User: The target is the two-component response regulator ARR5 from Arabidopsis thaliana: MAEVLRPEMLDISNDTSSLASPKLLHVLAVDDSMVDRKFIERLLRVSSCKVTVVDSATRALQYLGLDGENNSSVGFEDLKINLIMTDYSMPGMTGYELLKKIKESSAFREIPVVIMSSENILPRIDRCLEEGAEDFLLKPVKLADVKRLRDSLMKAEERAFKNIMHKRELEANDIYSQLKRAKI

The starting design is a 65-residue minibinder: SPPDSELSPGQRRERRFFKYVMQKATNKINSLKKKLAKDGGKKAKKITKQIIHYQKMLVQLAALQ

Modelled complex:
């Protein structure tokens, strides 16, 4: 279809890094707060991520096909999820409960799950990490947090999962987690 | 920032979305301040943390424009 071309579209066609967009990470972001959901969506877009947002853990499970229904939305090439970011405190099902259901699934257990919380409660952090959470971030999430997660996951080698847990946990939590943990 | 007439349709949608989020965060802060004035006491610490949360969010949103 011959549409009216804008100068910005011509500039875009000269940008070879834009043409490499198939390397975009697809993030499923889960938060029941409309404002917080829109905020994380914006941060992810600014960091060149593809983002799907849902407003509950139940909706996240439905999107992934883990709700016991015959949902096949997961499986299209543009719907593959590389990272799940979920708020902890949500009505009904918490982010912790969502994390557990994801890690129980053979299909999705390898997808990193990051917990976002407005509270830094050590037993809660410990339980999430024990259940396989990739990271635990204090809200509001910072642009630097998103960029670090994206960059770590996009490394050519598949070591990003373990590196994300080590580096981001140490950097994001060093102010309060190190002081509160006896080992640190 | 460039005026709307210099933006593509997609860029204009992003600007409207961004301004919408800033407005919703501001409205949430105002609502929380009203709640703090009424319910002080036991909930004051939690409500104050929520206000700070959205204030920090607004600072980040402003820096992204």
């Amino acid at each position: 279809m011959a549409e009216v071309l804008r100068p910005e579209m011509l500039d875009i066609s000269n940008d070879t890094s834009s043409l490499a967009s198939p390397k975009l990470l697809h993030v499923l972001a889960v938060d029941d707060s409309m404002v917080d959901r829109k905020f994380i969506e914006r941060l992810l877009r600014v960091s060149s991520c593809k983002v799907t947002v849902v407003d509950s853990a139940t909706r996240a499970l439905q999107y992934l096909g883990l709700d016991g229904e015959n949902n096949s939305s997961v499986g299209f090439e543009d719907l593959k999820i590389n990272l799940i970011m979920t708020d902890y405190s949500m009505p009904g099902m918490t982010g912790y409960e969502l994390l557990k259901k994801i890690k129980e699934s053979s299909a999705f257990r390898e997808i990193p799950v990051v917990i976002m919380s407005s509270e830094n409660i050590l037993p809660r952090i410990d339980r999430c990490l024990e259940e396989g959470a990739e990271d635990f971030l204090l809200k509001p999430v910072k642009l630097a947090d998103v960029k670090r997660l994206r960059d770590s996951l996009m490394k050519a080698e598949e070591r990003a999962f373990k590196n994300i847990m080590h580096k981001r946990e140490l950097e994001a939590n060093d102010i309060y987690s190190q002081l509160k943990r006896a080992k640190i | 920032s460039p005026p709307d007439s210099e933006l593509s349709p997609g860029q204009r949608r992003e600007r409207r979305f961004f301004k919408y989020v800033m407005q919703k965060a501001t409205n949430k802060i105002n609502s929380l301040k009203k709640k703090l004035a009424k319910d002080g006491g036991k909930k004051a610490k939690k409500i104050t943390k929520q206000i700070i949360h959205y204030q920090k969010m607004l600072v980040q949103l402003a820096a992204l424009q």

Where do they meet?

Expert: Two binder helices lie against the target. Helix 1 runs along target M34, K38 and R42. Helix 2 covers target V35, D36 and F39 and reaches the loop from K139 to K142, just before L143. Every effect described here rests on how a model rates a predicted interface, so structures and outcomes alike are computed rather than measured. Each trial is compared with the parent, the best design up to that point.

User: What do K56Q and M57G do together? In helix 2, K56 rests on target P140, and M57 on target V35, D36 and F39.

Expert: Predicted binding is greatly reduced, and the binder has no reliable placement. Glycine removes a central nonpolar side chain and tends to loosen helices, so it is the likelier cause, though the pair cannot establish that.

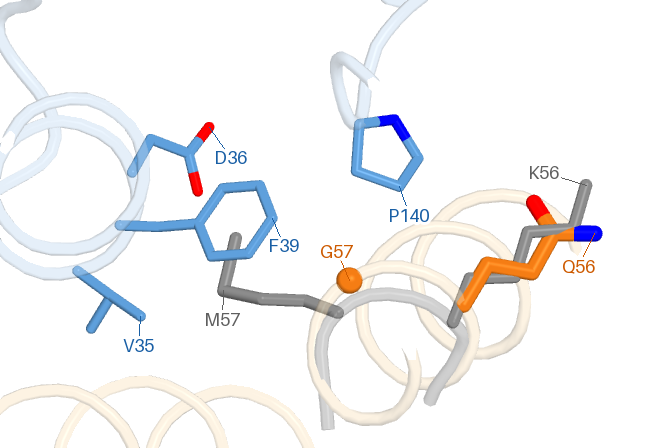
M57G and K56Q laid onto the parent's pose, with old side chains gray, new ones orange, and target V35, D36, F39 and P140 blue. In every panel, a dashed line is a polar contact in that particular model; the description keeps to bonds found in a majority of the models.

User: And K56Q alone, at the contact with target P140?

Expert: Predicted binding is essentially unchanged, so the parent stays. Glutamine still leans on P140, although binder Y54 loses its hydrogen bond to target D36. The lysine's charge seems dispensable, which points to M57G in the previous trial.

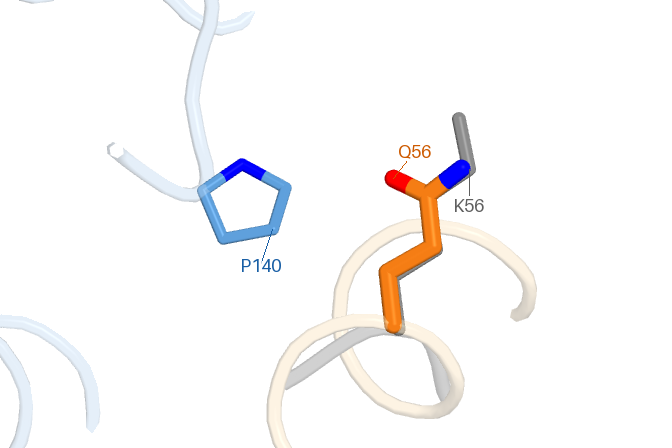
K56Q beside target P140.

User: In helix 1, V21 lies against target K38. What happens with V21Y?

Expert: It reduces predicted binding. Tyrosine touches K38 too, so the contacts don't explain the drop; the ring may simply be too bulky here.

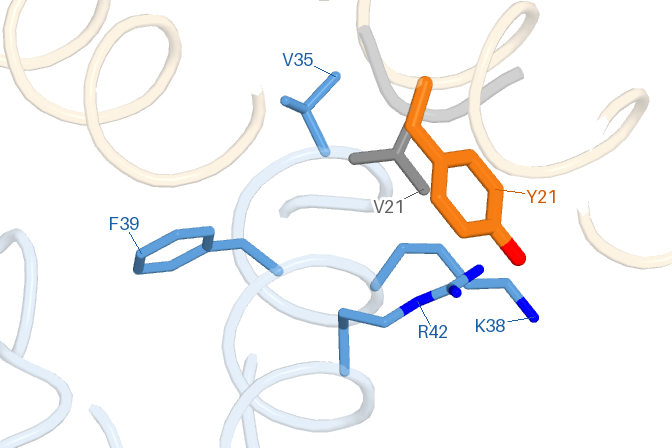
V21Y with target V35, K38, F39 and R42.

User: What about E14K? That helix 1 glutamate forms a salt bridge with target R42.

Expert: Predicted binding is sharply reduced, with no dependable pose. The charge reversal probably turns attraction to the arginine into repulsion.

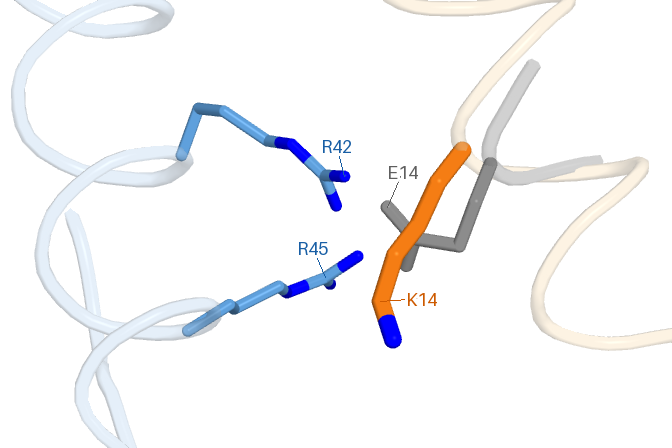
E14K laid onto the parent's pose, near target R42 and R45.

User: How do K24Y and A25L fare? In helix 1, K24 touches target M34, while A25 only grazes target V35.

Expert: The pair reduces predicted binding by a wide margin. Both new side chains settle on V35. Binder M57, L61 and L64 gain contacts with target P140, R42 and V46 respectively, but Y54 loses its hydrogen bond to target D36, and M57 its packing there. The added bulk may shift helix 2, so new contacts need not mean a better fit.

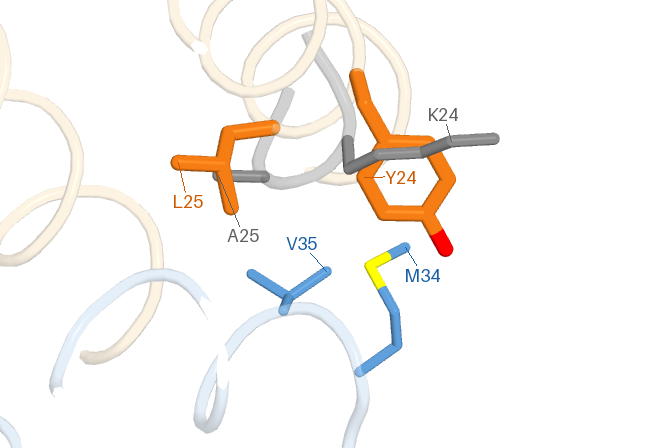
K24Y and A25L beside target M34 and V35.

User: Take F17I with V21F. These helix 1 positions rest on target R42 and K38, respectively.

Expert: Predicted binding is heavily reduced, and the binder's position becomes uncertain. A poorly fitting ring at 21 would agree with V21Y, but losing F17's broad face against the arginine could also matter.

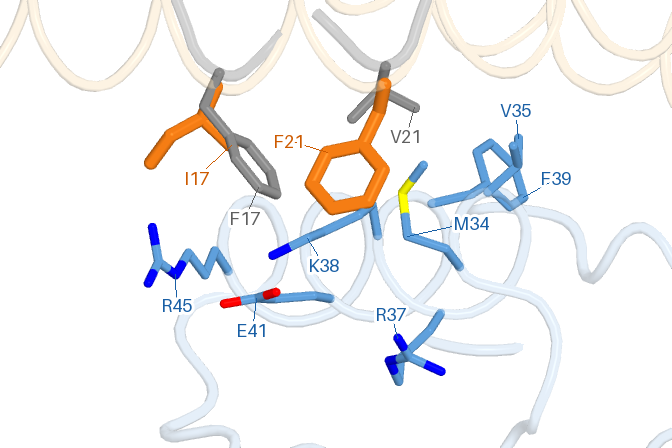
V21F and F17I laid onto the parent's pose, with target residues including V35, K38, F39 and E41.

User: H53 in helix 2 hydrogen-bonds to target D36 and lies against target K139 and P140. What does H53Y do?

Expert: Here predicted binding is reduced. Tyrosine keeps all those interactions and also packs against D36, so the contacts offer no clear cause. Perhaps the smaller histidine fits more comfortably between the aspartate and the loop.

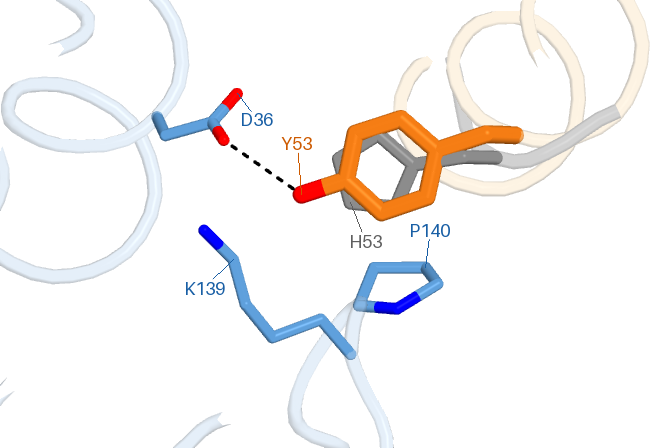
H53Y among target D36, K139 and P140.

User: What of P9A with V21L? In helix 1, P9 has no lasting contact with the target, and V21 meets target K38.

Expert: They leave predicted binding about unchanged, and neither is kept. A9 also lacks a steady partner, while L21 touches target K38 and F39. Position 21 apparently tolerates a slightly larger aliphatic side chain better than a ring.

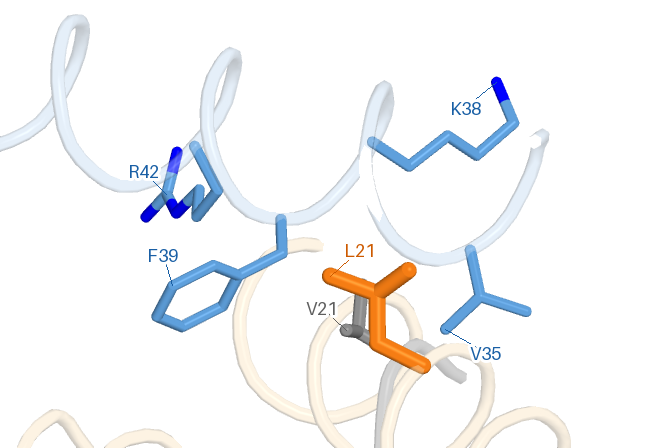
V21L with target V35, K38, F39 and R42.

User: Suppose H53K comes with M57V. Both original residues contact target D36, with H53 also on the target's loop and M57 on its V35 and F39.

Expert: Predicted binding is strongly reduced, and no trustworthy pose emerges. Lysine could in principle pair with D36, but it lacks histidine's compact shape, and valine has less reach than methionine. Either could be responsible.

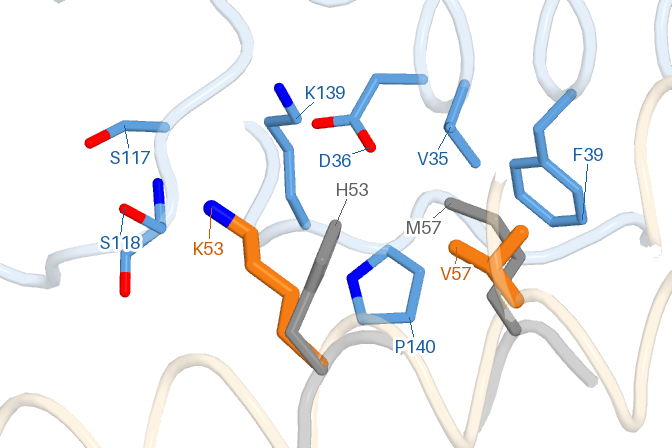
M57V and H53K laid onto the parent's pose, with target residues including V35, D36, F39, K139 and P140.

User: And H53E with M57E, at those same positions around target D36?

Expert: Again predicted binding is greatly reduced, without a settled pose. Two carboxylates would probably repel the aspartate, and a charge at 57 should suit target V35 and F39 poorly. Their separate costs are unknown.

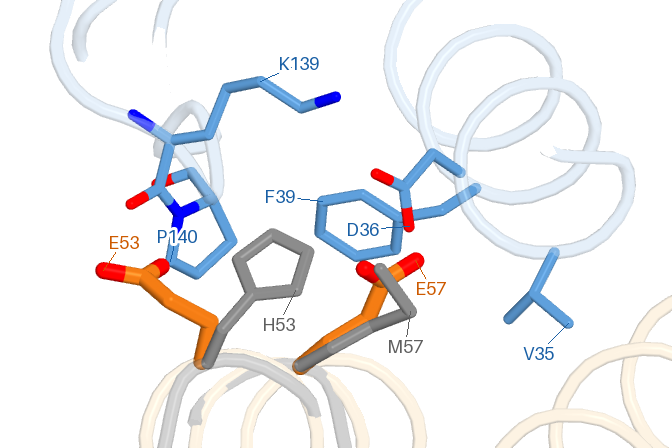
M57E and H53E laid onto the parent's pose, near target V35, D36, F39, K139 and P140.

User: Back in helix 1, what follows from F17D and V21Q, where the parent leans on target R42 and K38?

Expert: Predicted binding is severely reduced, and the binder cannot be placed with confidence. Although arginine and lysine have charged tips, their long stems offer nonpolar surface. Two polar replacements plausibly give up that packing.

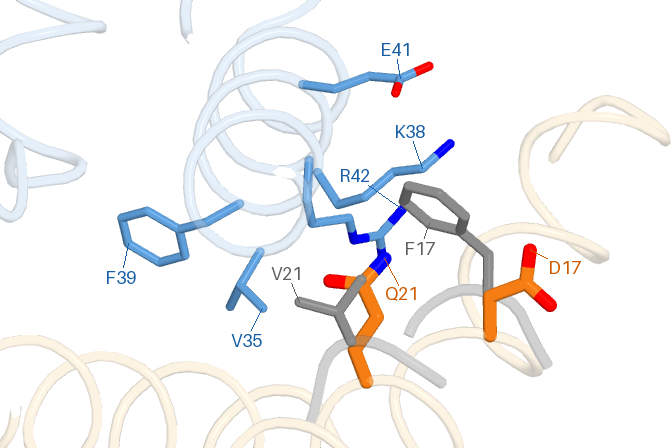
V21Q and F17D laid onto the parent's pose, near target V35, K38, F39, E41 and R42.

User: Y54 in helix 2 covers target V35 and D36 and hydrogen-bonds to the latter. How does Y54H compare?

Expert: This replacement reduces predicted binding. Histidine only brushes V35, probably because it is too short to reproduce tyrosine's packing and reach D36.

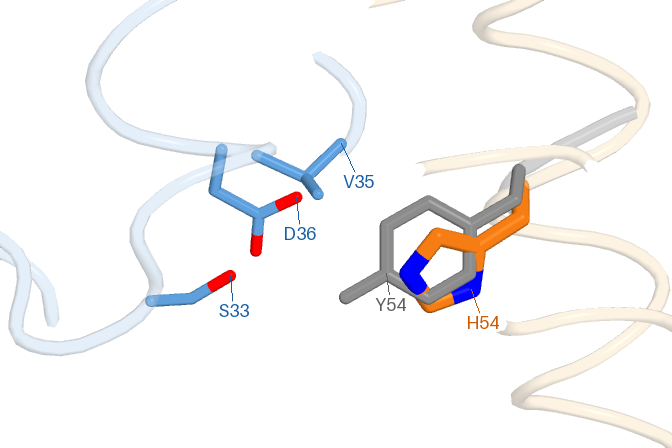
Y54H beside target S33, V35 and D36.

User: What about K24L with Q60K? K24 touches target M34. Q60, in helix 2, lies against target F39 and K142 and hydrogen-bonds to the backbone of target V141 and L143.

Expert: Together they reduce predicted binding sharply, leaving no reliable pose. Glutamine's amide can both donate and accept hydrogen bonds, whereas lysine only donates and would bring a positive charge near K142. That makes Q60K a suspect, though this trial doesn't isolate it.

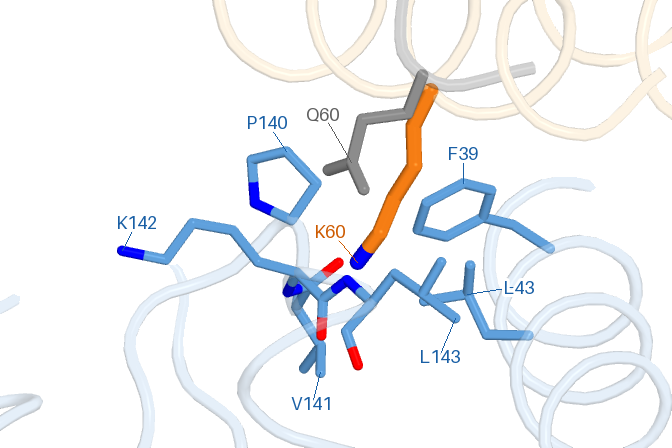
Q60K laid onto the parent's pose, with target F39, L43 and P140 through L143.

User: How does V21Y fare alongside Y54G? The valine contacts target K38, and the tyrosine target V35 and D36.

Expert: Predicted binding is greatly reduced, and the arrangement of the complex is unclear. V21Y alone costs less, which suggests that stripping away the Y54 side chain adds to the damage, in line with Y54H.

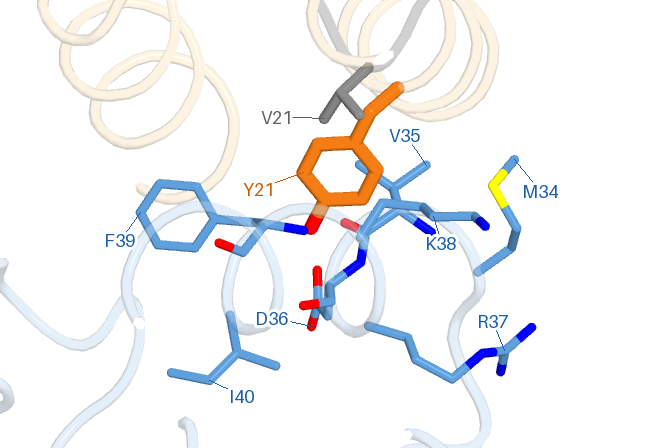
V21Y laid onto the parent's pose, beside target M34 through I40.

User: And K24L by itself, replacing the lysine on target M34?

Expert: Predicted binding is greatly improved, and this variant becomes the parent. Leucine nestles against target M34, V35 and K38, while binder F17 and Y20 gain contacts with target P7. A medium-sized nonpolar side chain seems to match this patch, without the bulk that K24Y and A25L bring together. The result also points to Q60K as the problem in the earlier pairing.

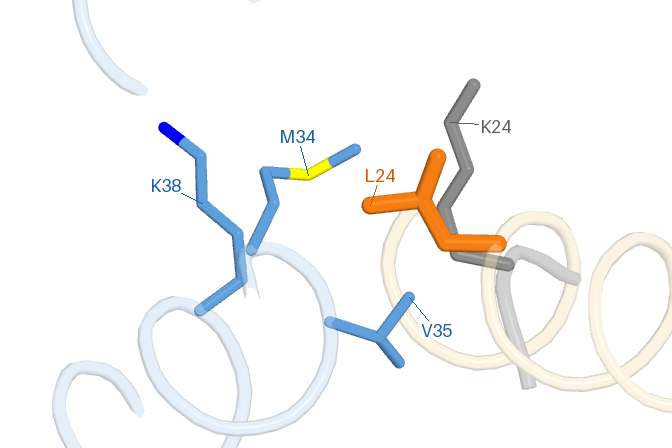
K24L with target M34, V35 and K38, the old binder laid onto the new pose.

User: With L24 in place, what do E14I and R16I do? In helix 1, E14 has its salt bridge to target R42, and R16 just skims target L10.

Expert: They reduce predicted binding, so neither carries forward. I14 touches target V46, and I16 has no consistent partner. Binder Q60 gains contact with target P140 but loses its hydrogen bond to target V141, and the contacts with target P7 disappear. As with E14K, the missing salt bridge is a likely cause, though R16I may contribute.

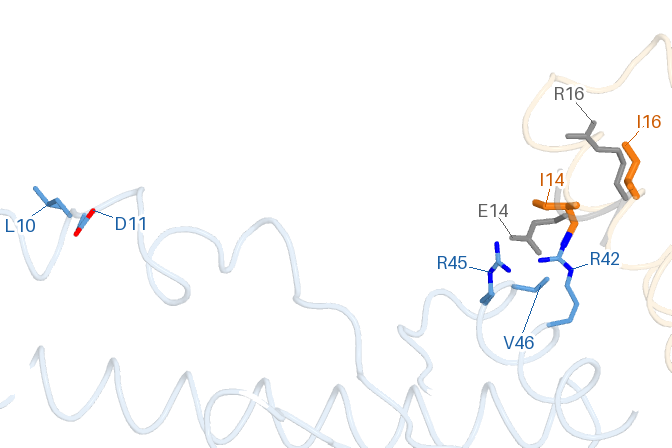
E14I and R16I with target L10, D11, R42, R45 and V46.

User: What happens with F18T and Q65L? In the parent, F18 in helix 1 rests on target R42 and V46, while Q65 at the binder's tip has no regular contact.

Expert: Predicted binding is improved, and both replacements are kept. T18 hydrogen-bonds to R42, while L65 still has no steady partner. Binder E14 adds a salt bridge to target R45, F17 meets target K38, and Q60 gains a hydrogen bond to the backbone of target L143. The contacts with target P7 go, as does a hydrogen bond from binder Y54 to target S33. A small polar residue at 18 may let helix 1 sit better against the arginines, but neither replacement is tested alone.

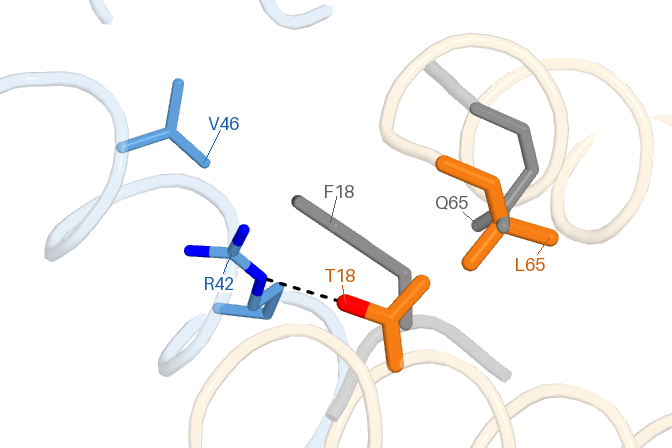
F18T and Q65L with target R42 and V46.

User: Which design ranks highest overall?

Expert: The one carrying F18T, K24L and Q65L: SPPDSELSPGQRRERRFTKYVMQLATNKINSLKKKLAKDGGKKAKKITKQIIHYQKMLVQLAALL

Its predicted binding is greatly improved over the start, and its interface is modelled with confidence.

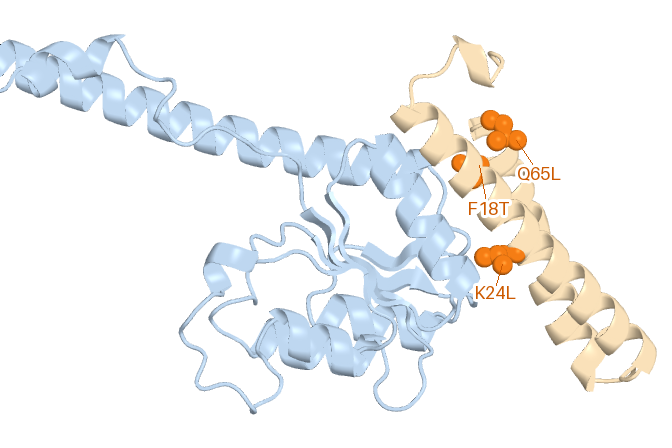
The whole final complex, with the target pale blue, the binder pale orange and side chains that differ from the start as orange spheres.

User: What does this target want from a binder?

Expert: On helix 1, the predictions favor leucine at 24 against target M34, V35 and K38, the clearest gain from a single replacement. They also favor valine or leucine at 21 beside target K38 and F39, and glutamate at 14 facing target R42 and R45. Phenylalanine at 17 on the stems of target K38 and R42, and threonine at 18 bonding to R42, are supported only by paired replacements.

On helix 2, they favor histidine at 53 to hydrogen-bond with target D36, tyrosine at 54 over target V35, methionine at 57 spanning target V35, D36 and F39, and glutamine at 60 to engage the backbone of target V141 and L143. Position 56 accepts lysine or glutamine.

The predictions argue against positive charge at 14 or 60, a ring at 21, tyrosine at 53 and shorter side chains at 54 or 57. Combinations to avoid are acids at 53 and 57, polar residues at 17 and 21, and added bulk at both 24 and 25.